Reading a nanobody interface on TipAS

One glutamate stands out among the aromatic, aliphatic and uncharged polar residues of this site. It belongs to our target, the TipAS antibiotic-recognition domain-containing protein from an Actinomycetota bacterium, and the binder is a nanobody.

Target sequence: MQSNYHSSQYQNNYTKEQNQQFTEQFSLITARFQELMLQGLPPTSEEAQAAVKAQYEFTTQFWQPNKEAFKSLAMTYILPTEYSKFYQKLGDGLGQYVYEAICYWSDNNLN

Starting nanobody: QVQLQESGGGLVQPGGSLRLSCAASGTTYRLIAMGWYRQAPGKERELVASILMPVLAFYAESVEGRFTISRDNVKNTLYLQMNSLKPEDTAMYYCRDLISQSWGQGTQVTVSS

The predicted pose of the binder on its target:
């Protein structure tokens, strides 16, 4: 079943235009991870690490995580959560791929 | 440790509205990965709505279009606006922090004619 996510039903302090832009940004980042994984590039590759940097910068628009916090968020991609279900529908192992990429990036870039 | 406290439940007639609140404390997550779940008597706890990477929301098919999840980062509070309530929405409603896997104590919603 296709994911039923809707930016228009999520009420927050942002305009409709801002929420559309956020949804587009997140979708592009996620599609990039999917592309890299399908190409066989490891999560530690320069390309995957650049995608993590983009996701980190996207995340900082809402929250400034430290190393442990960013890894803890990434853990939800492999635990029984709505995040892991979302990634699984996009491709087998995508949640694990993104989790590993974020862990590596966090170890090298955050305190 | 994350602490979550739900409120806003009650008894309403079919077609009515309620707004649930979940006050969060003891965390630095600022409501990034949160969800509302419900459990009717004799049933498994099920997802109602969750926020994903603060711009997306998932909704169970049974509540789509009727329920709206939202947050207020200043008050550190997650909300669930429930409109057009039906008897089958009767359940204990729980707030969950997906990162810490913590649950609140729950708030009862009863929809009866």

Numbering runs sequentially along each chain, not by an antibody scheme. All structures and binding outcomes here are computer predictions, not measurements.

At the start, binder CDR2 lies against target aromatics such as F22, F26 and F62, while framework Y37 hydrogen-bonds to that glutamate, target E82. Each candidate is compared with the parent, the best design so far, and its edits are dropped unless the parent is said to change. Edited residues are always the binder's, and the residues they contact are the target's.

What does L98→A do in CDR3, where the leucine only grazes target T76 and E82? Result: it is predicted to boost binding greatly, and becomes the parent. Alanine barely reaches T76 and Y83, but binder S50 gains a hydrogen bond to E82 and V55 reaches F26. Removing bulk probably lets other residues settle, despite a few lost contacts.

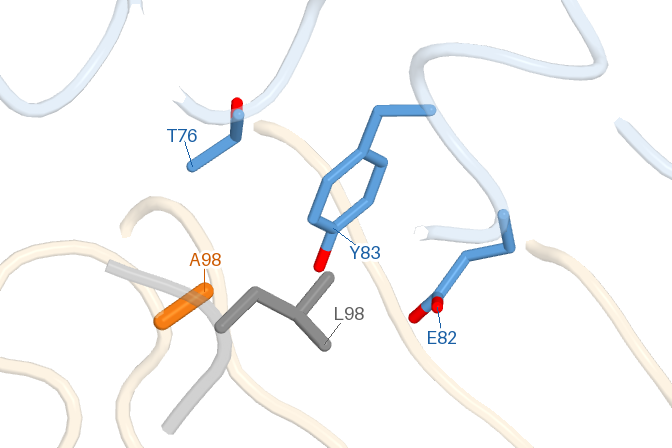
L98→A near target T76, E82 and Y83, with the old side chain gray, the new one orange and target residues blue. Dashes in these pictures mark polar contacts in a single prediction; the text follows the consensus of the predictions, so the two can differ.

Binder F58, in CDR2, rests on target E82 and F86. What follows from F58→K? Result: predicted binding diminishes sharply. Lysine forms a salt bridge with E82 but leaves F86, and binder Y37 and S50 lose their hydrogen bonds to E82. The charge pair apparently cannot repay those losses.

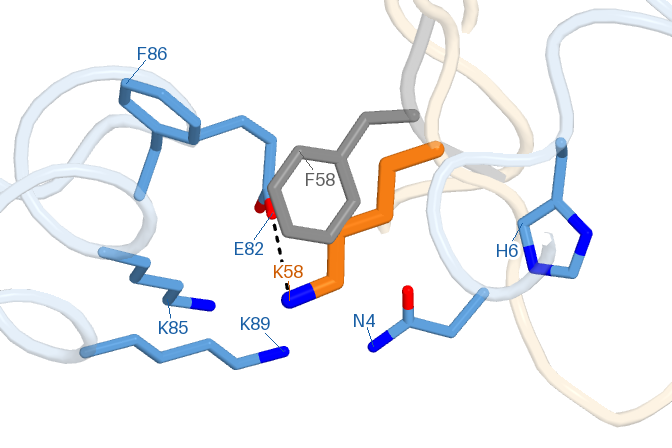
F58→K with target E82, K85 and F86.

How about I51→F/V55→T in CDR2? I51 touches target Y10 and bonds through its backbone to Y83, while V55 sits against F22, T23, F26 and F58. Result: the pair is predicted to diminish binding greatly, and no reliable pose emerges. Crowding at 51 or a hydroxyl among aromatic rings could be responsible.

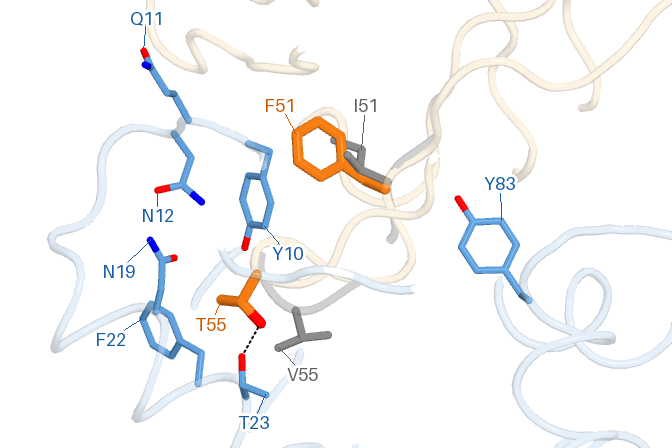
I51→F/V55→T with target Y10, F22, T23 and Y83.

Binder S50, in CDR2, hydrogen-bonds to target E82. What happens with S50→T, which keeps the hydroxyl and adds a methyl? Result: this is predicted to diminish binding severely, leaving the complex without a dependable placement. There may be no room for a branch so close to E82.

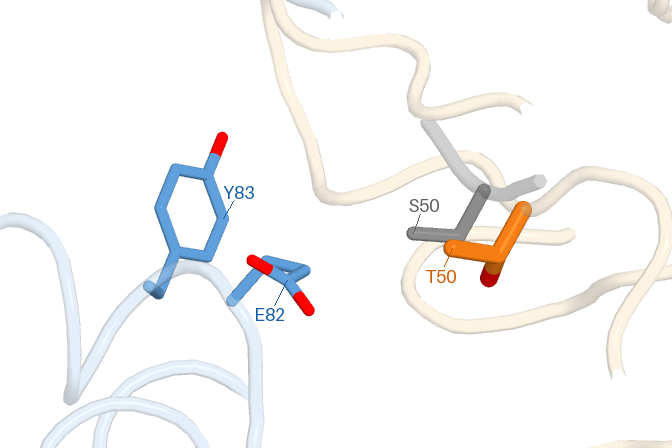
S50→T beside target E82 and Y83.

What of Y29→S/M53→Y? Y29 in CDR1 has no stable contact, and M53 in CDR2 lies against target F26, F58 and T59, its backbone bonded to Y10. Result: the pair is predicted to boost binding, and this candidate is the new parent. Y53 keeps those contacts, adds F62 and hydrogen-bonds to Q55 and T59, while S29 just brushes W63. A ring tipped with a hydroxyl plausibly suits this partly polar pocket, though this comparison cannot separate the edits.

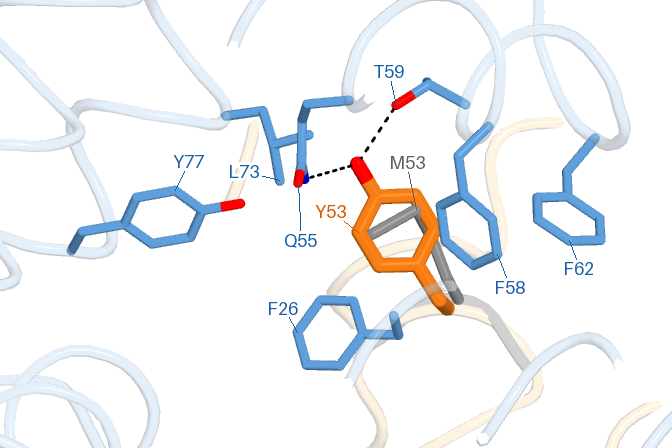
M53→Y among target F26, Q55, F58, T59 and F62.

Binder I32, in CDR1, contacts target W63 and L73, and binder F58 now meets S3, E82, Y83 and F86. Where does I32→T/F58→W lead? Result: predicted binding diminishes steeply, with no trustworthy pose. Either lost hydrophobic surface at 32 or an oversized ring at 58 might explain it.

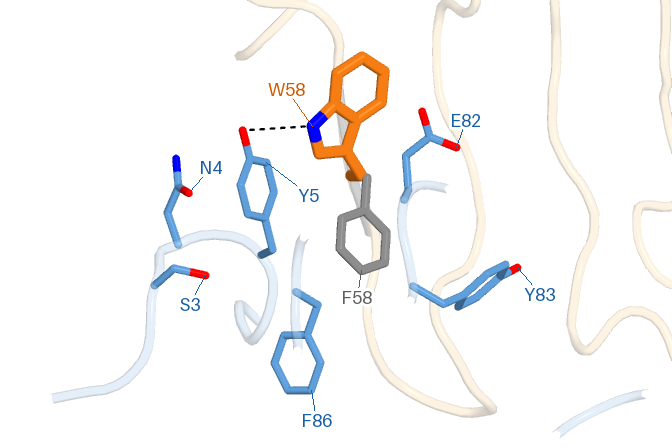
F58→W with target S3, E82, Y83 and F86.

What if S50→E/Y53→F replaces the hydroxyl bonded to target E82 and removes the one bonded to Q55 and T59? Result: the edits are predicted to diminish binding greatly, and the pose shifts. E50 bonds to the backbone of E82 but brings two negative charges together. F53 moves toward W63 and L73 without the tyrosine's side-chain bonds. Both changes may contribute.

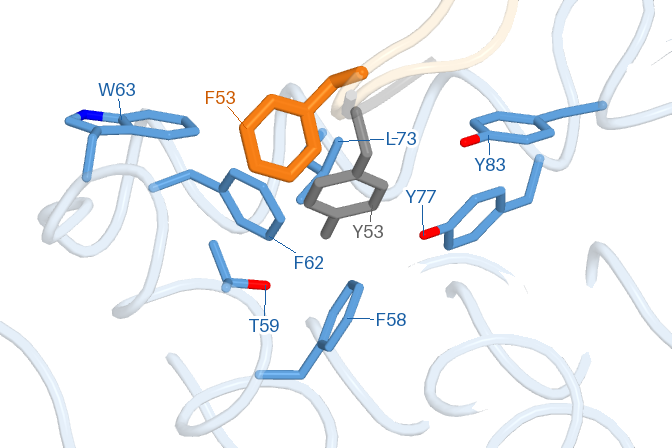
Y53→F with target T59, F62, W63 and L73.

How does Y53→D/F58→M fare, replacing the ring beside target F26 and F62 and the ring beside F86? Result: modelled binding diminishes greatly. D53 hardly touches Y10 and F62, and M58 keeps only E82 and Y83. A short, charged side chain seems ill suited to an aromatic pocket, but the methionine may share the cost.

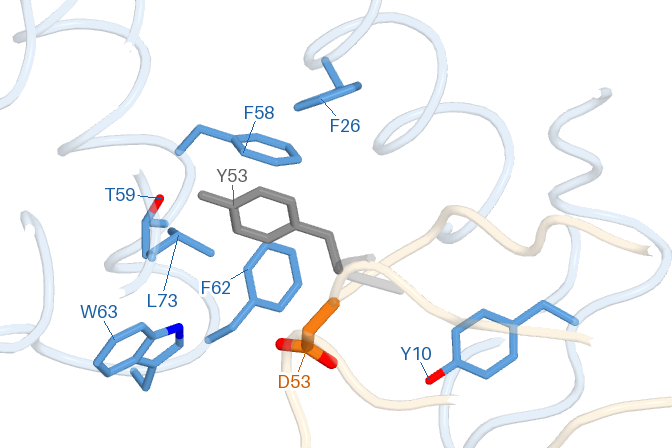
Y53→D with target Y10, F26, T59 and F62.

Binder L52, in CDR2, leans on target Y83. What does L52→R bring? Result: it is predicted to diminish binding by a wide margin. Arginine retains Y83 and hydrogen-bonds to T76, yet binder P54 loses Y14 and L56 loses Y5. Accommodating the long, charged chain probably disturbs the loop.

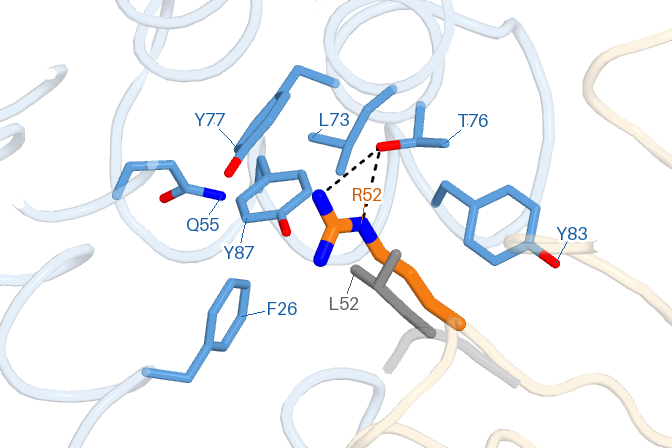
L52→R with target T76, Y77 and Y83.

And R96→K, at a CDR3 position with no lasting target contact? Result: predicted binding is essentially unchanged, so the parent stays. Lysine keeps the charge and likewise finds no steady partner, which may be why small contact gains elsewhere count for little.

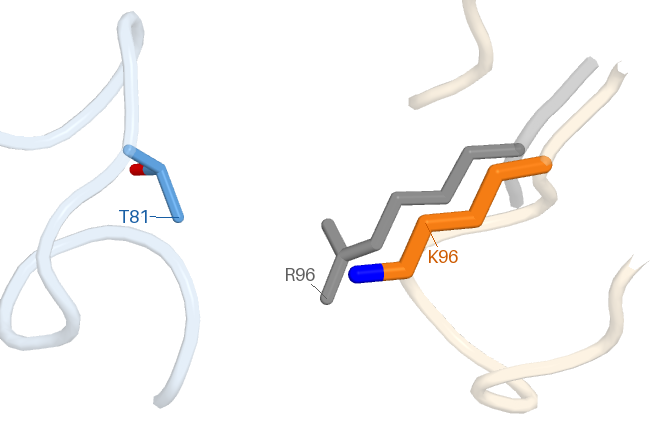
R96→K near target T81.

What happens when F58→I puts a branched aliphatic chain where the ring meets target S3, E82, Y83 and F86? Result: the edit is predicted to diminish binding heavily, and no convincing pose is found. Hydrophobicity alone seems insufficient here, so the flat shape of phenylalanine probably matters.

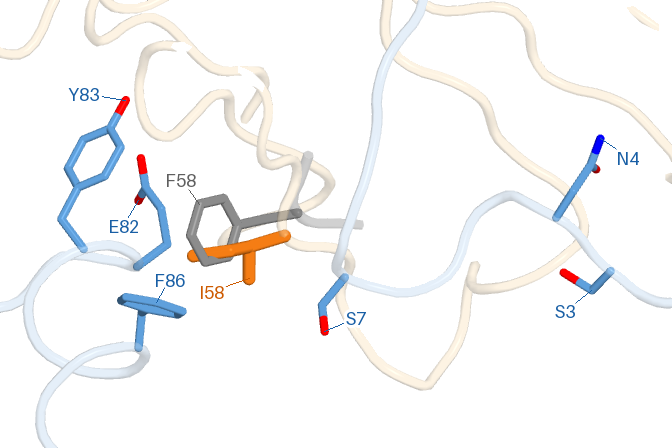
F58→I with target S3, E82, Y83 and F86.

Binder V55 touches target F22, T23 and F26, while A98 barely reaches T76 and Y83. What comes of V55→I/A98→H? Result: predicted binding diminishes greatly. I55 keeps the same partners and H98 hydrogen-bonds to Y83, but binder Y37 and S50 lose their bonds to E82. Renewed bulk at 98 is a reasonable suspect, though it is not tested alone.

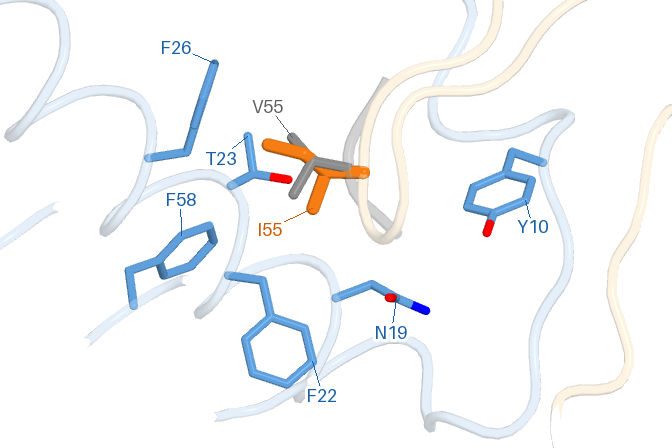
V55→I with target F22, T23 and F26.

What about F58→L/Y59→H, changing the ring against target Y83 and F86 and the CDR2 tyrosine bonded to the backbone of Q9? Result: together they are predicted to diminish binding strongly. H59 still bonds to Q9, but L58 misses S3 and F86, and binder Y53 loses Y10 and F26. Leucine may cover too little surface, although histidine could also be involved.

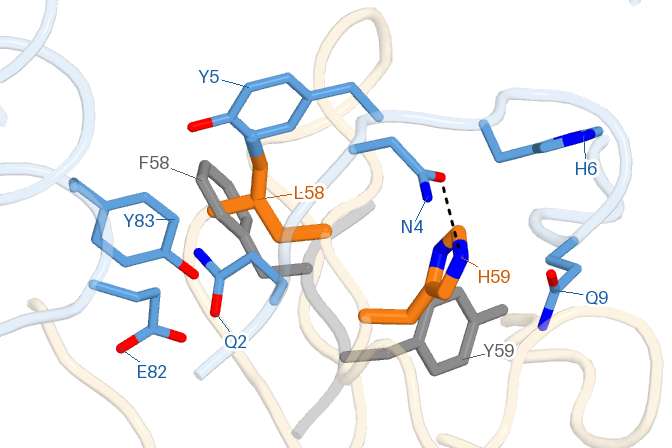
F58→L/Y59→H with target Q9, E82 and Y83.

Binder A33, in CDR1, sits against target Y83. How does A33→P play out? Result: computed binding diminishes greatly. Proline adds contact with L73, but binder I32 loses that partner and M34 loses its backbone bond to Y83. The larger, rigid residue likely displaces its neighbours.

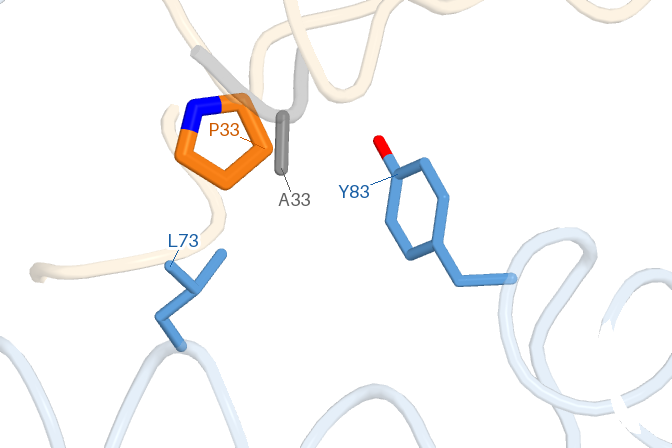
A33→P beside target L73 and Y83.

What does Y53→M do, restoring methionine where tyrosine spans target F26, F58, T59 and F62 and bonds to Q55 and T59? Result: it is predicted to diminish binding. Contact with F62 and both side-chain hydrogen bonds disappear. Because binder S29 remains, this isolates a benefit of tyrosine, probably from packing and polar bonding combined.

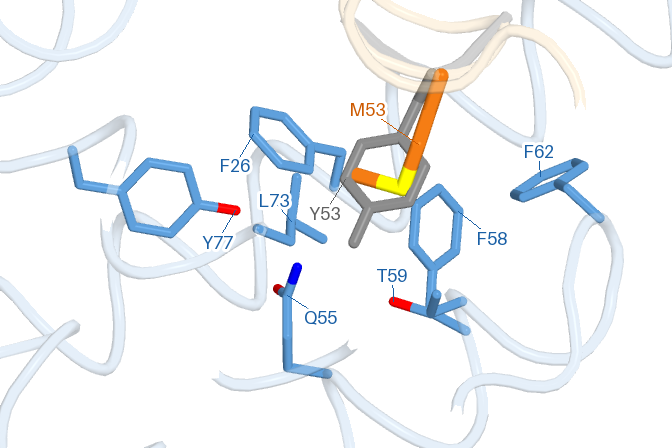
Y53→M among target F26, Q55, T59 and F62.

Binder L56, in CDR2, touches target Y5, F26 and F86. What is the effect of L56→H? Result: predicted binding diminishes. Histidine holds F26 and F86 but lets go of Y5, suggesting that a polar ring fits this aromatic cluster less well than leucine.

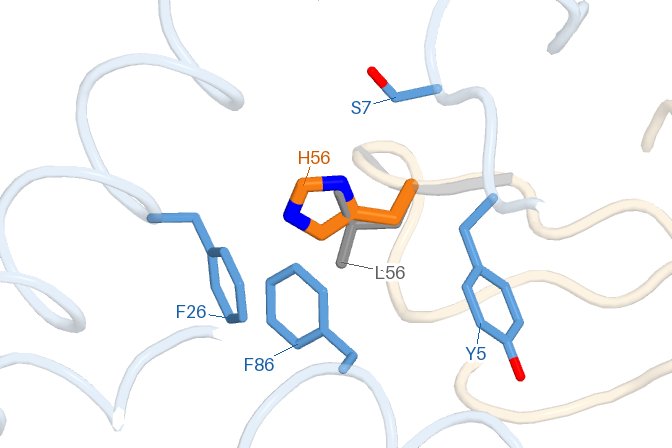
L56→H with target Y5, F26 and F86.

What follows from R30→N/P54→R, given that R30 in CDR1 lies on target W63 and P54 in CDR2 meets Y14, F22 and F62? Result: the pair is predicted to diminish binding greatly. N30 scarcely reaches W63, R54 trades packing for hydrogen bonds with Y10 and the backbone of F62, and binder V55 loses T23 and F26. Lost packing or a looser loop could explain this, and neither edit is isolated.

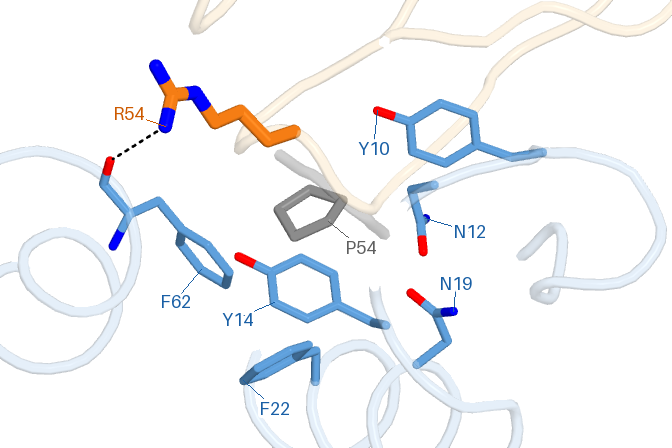
P54→R with target Y10, Y14, F22 and F62.

How does A33→I fare where alanine meets target Y83? Result: it is predicted to diminish binding sharply. Isoleucine touches L73, T76 and Y83, but binder I32 loses L73 and S50 loses E82. As with proline, extra bulk here seems to come at the expense of other contacts.

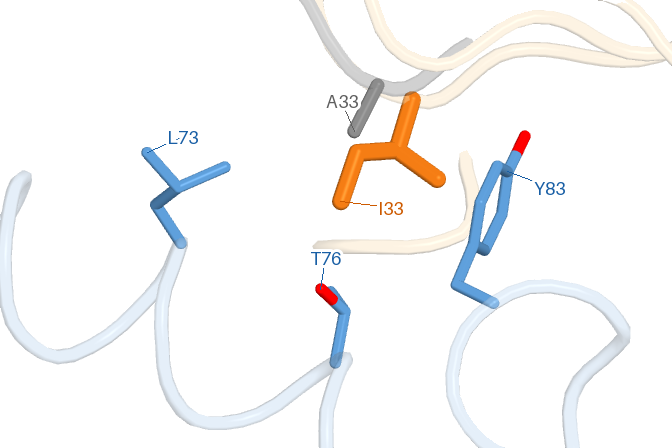
A33→I beside target L73, T76 and Y83.

What does A98→S change, where alanine only skims target T76 and Y83? Result: predicted binding stays about level, and the parent is retained. Serine skims the same residues, consistent with small size mattering more than polarity here.

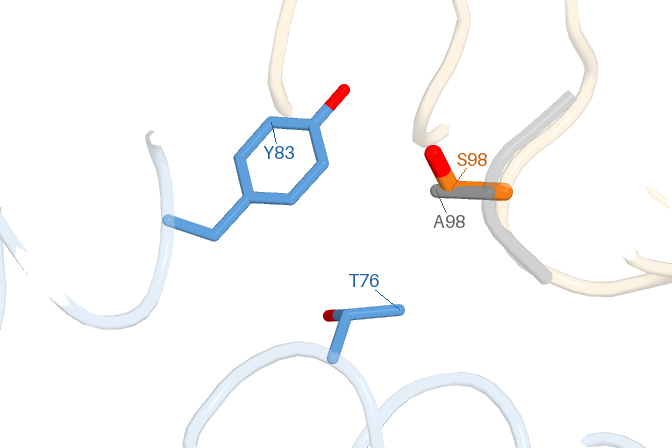
A98→S near target T76 and Y83.

The best design overall carries Y29→S/M53→Y/L98→A. It is predicted to boost binding greatly over the start, and its interface is modelled with confidence.

Final nanobody: QVQLQESGGGLVQPGGSLRLSCAASGTTSRLIAMGWYRQAPGKERELVASILYPVLAFYAESVEGRFTISRDNVKNTLYLQMNSLKPEDTAMYYCRDAISQSWGQGTQVTVSS

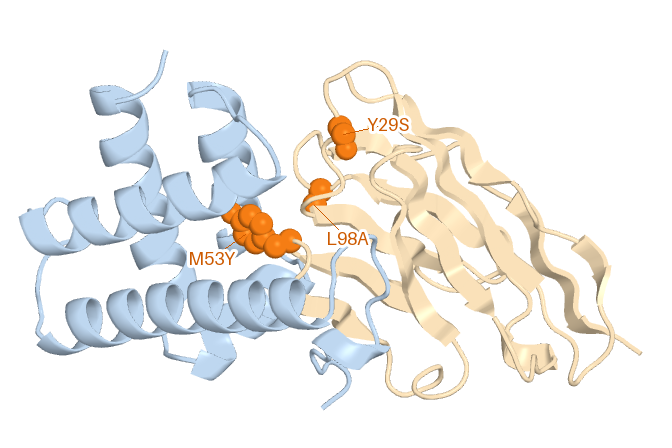
The whole final complex, with the target pale blue, the binder pale orange and side chains that differ from the start as orange spheres.

So what does this target want? The predictions favor an interface carried by CDR2, with mostly hydrophobic side chains against the target's aromatics. Binder position 53 prefers tyrosine, which packs among target F26, F58 and F62 and bonds to Q55 and T59. Binder 58 prefers phenylalanine beside F86, and leucine suits 52 and 56. Binder I32, I51, P54 and V55 add packing, though their replacements are only tested in pairs.

Around target E82 and Y83, the predictions favor small residues: serine at binder 50, joining Y37 in bonding to E82, alanine at 33, and alanine or serine at 98. They disfavor bulk at those positions, positive charge at 52 or 58, and any new contact that costs the existing hydrogen bonds to E82 or the aromatic packing of CDR2.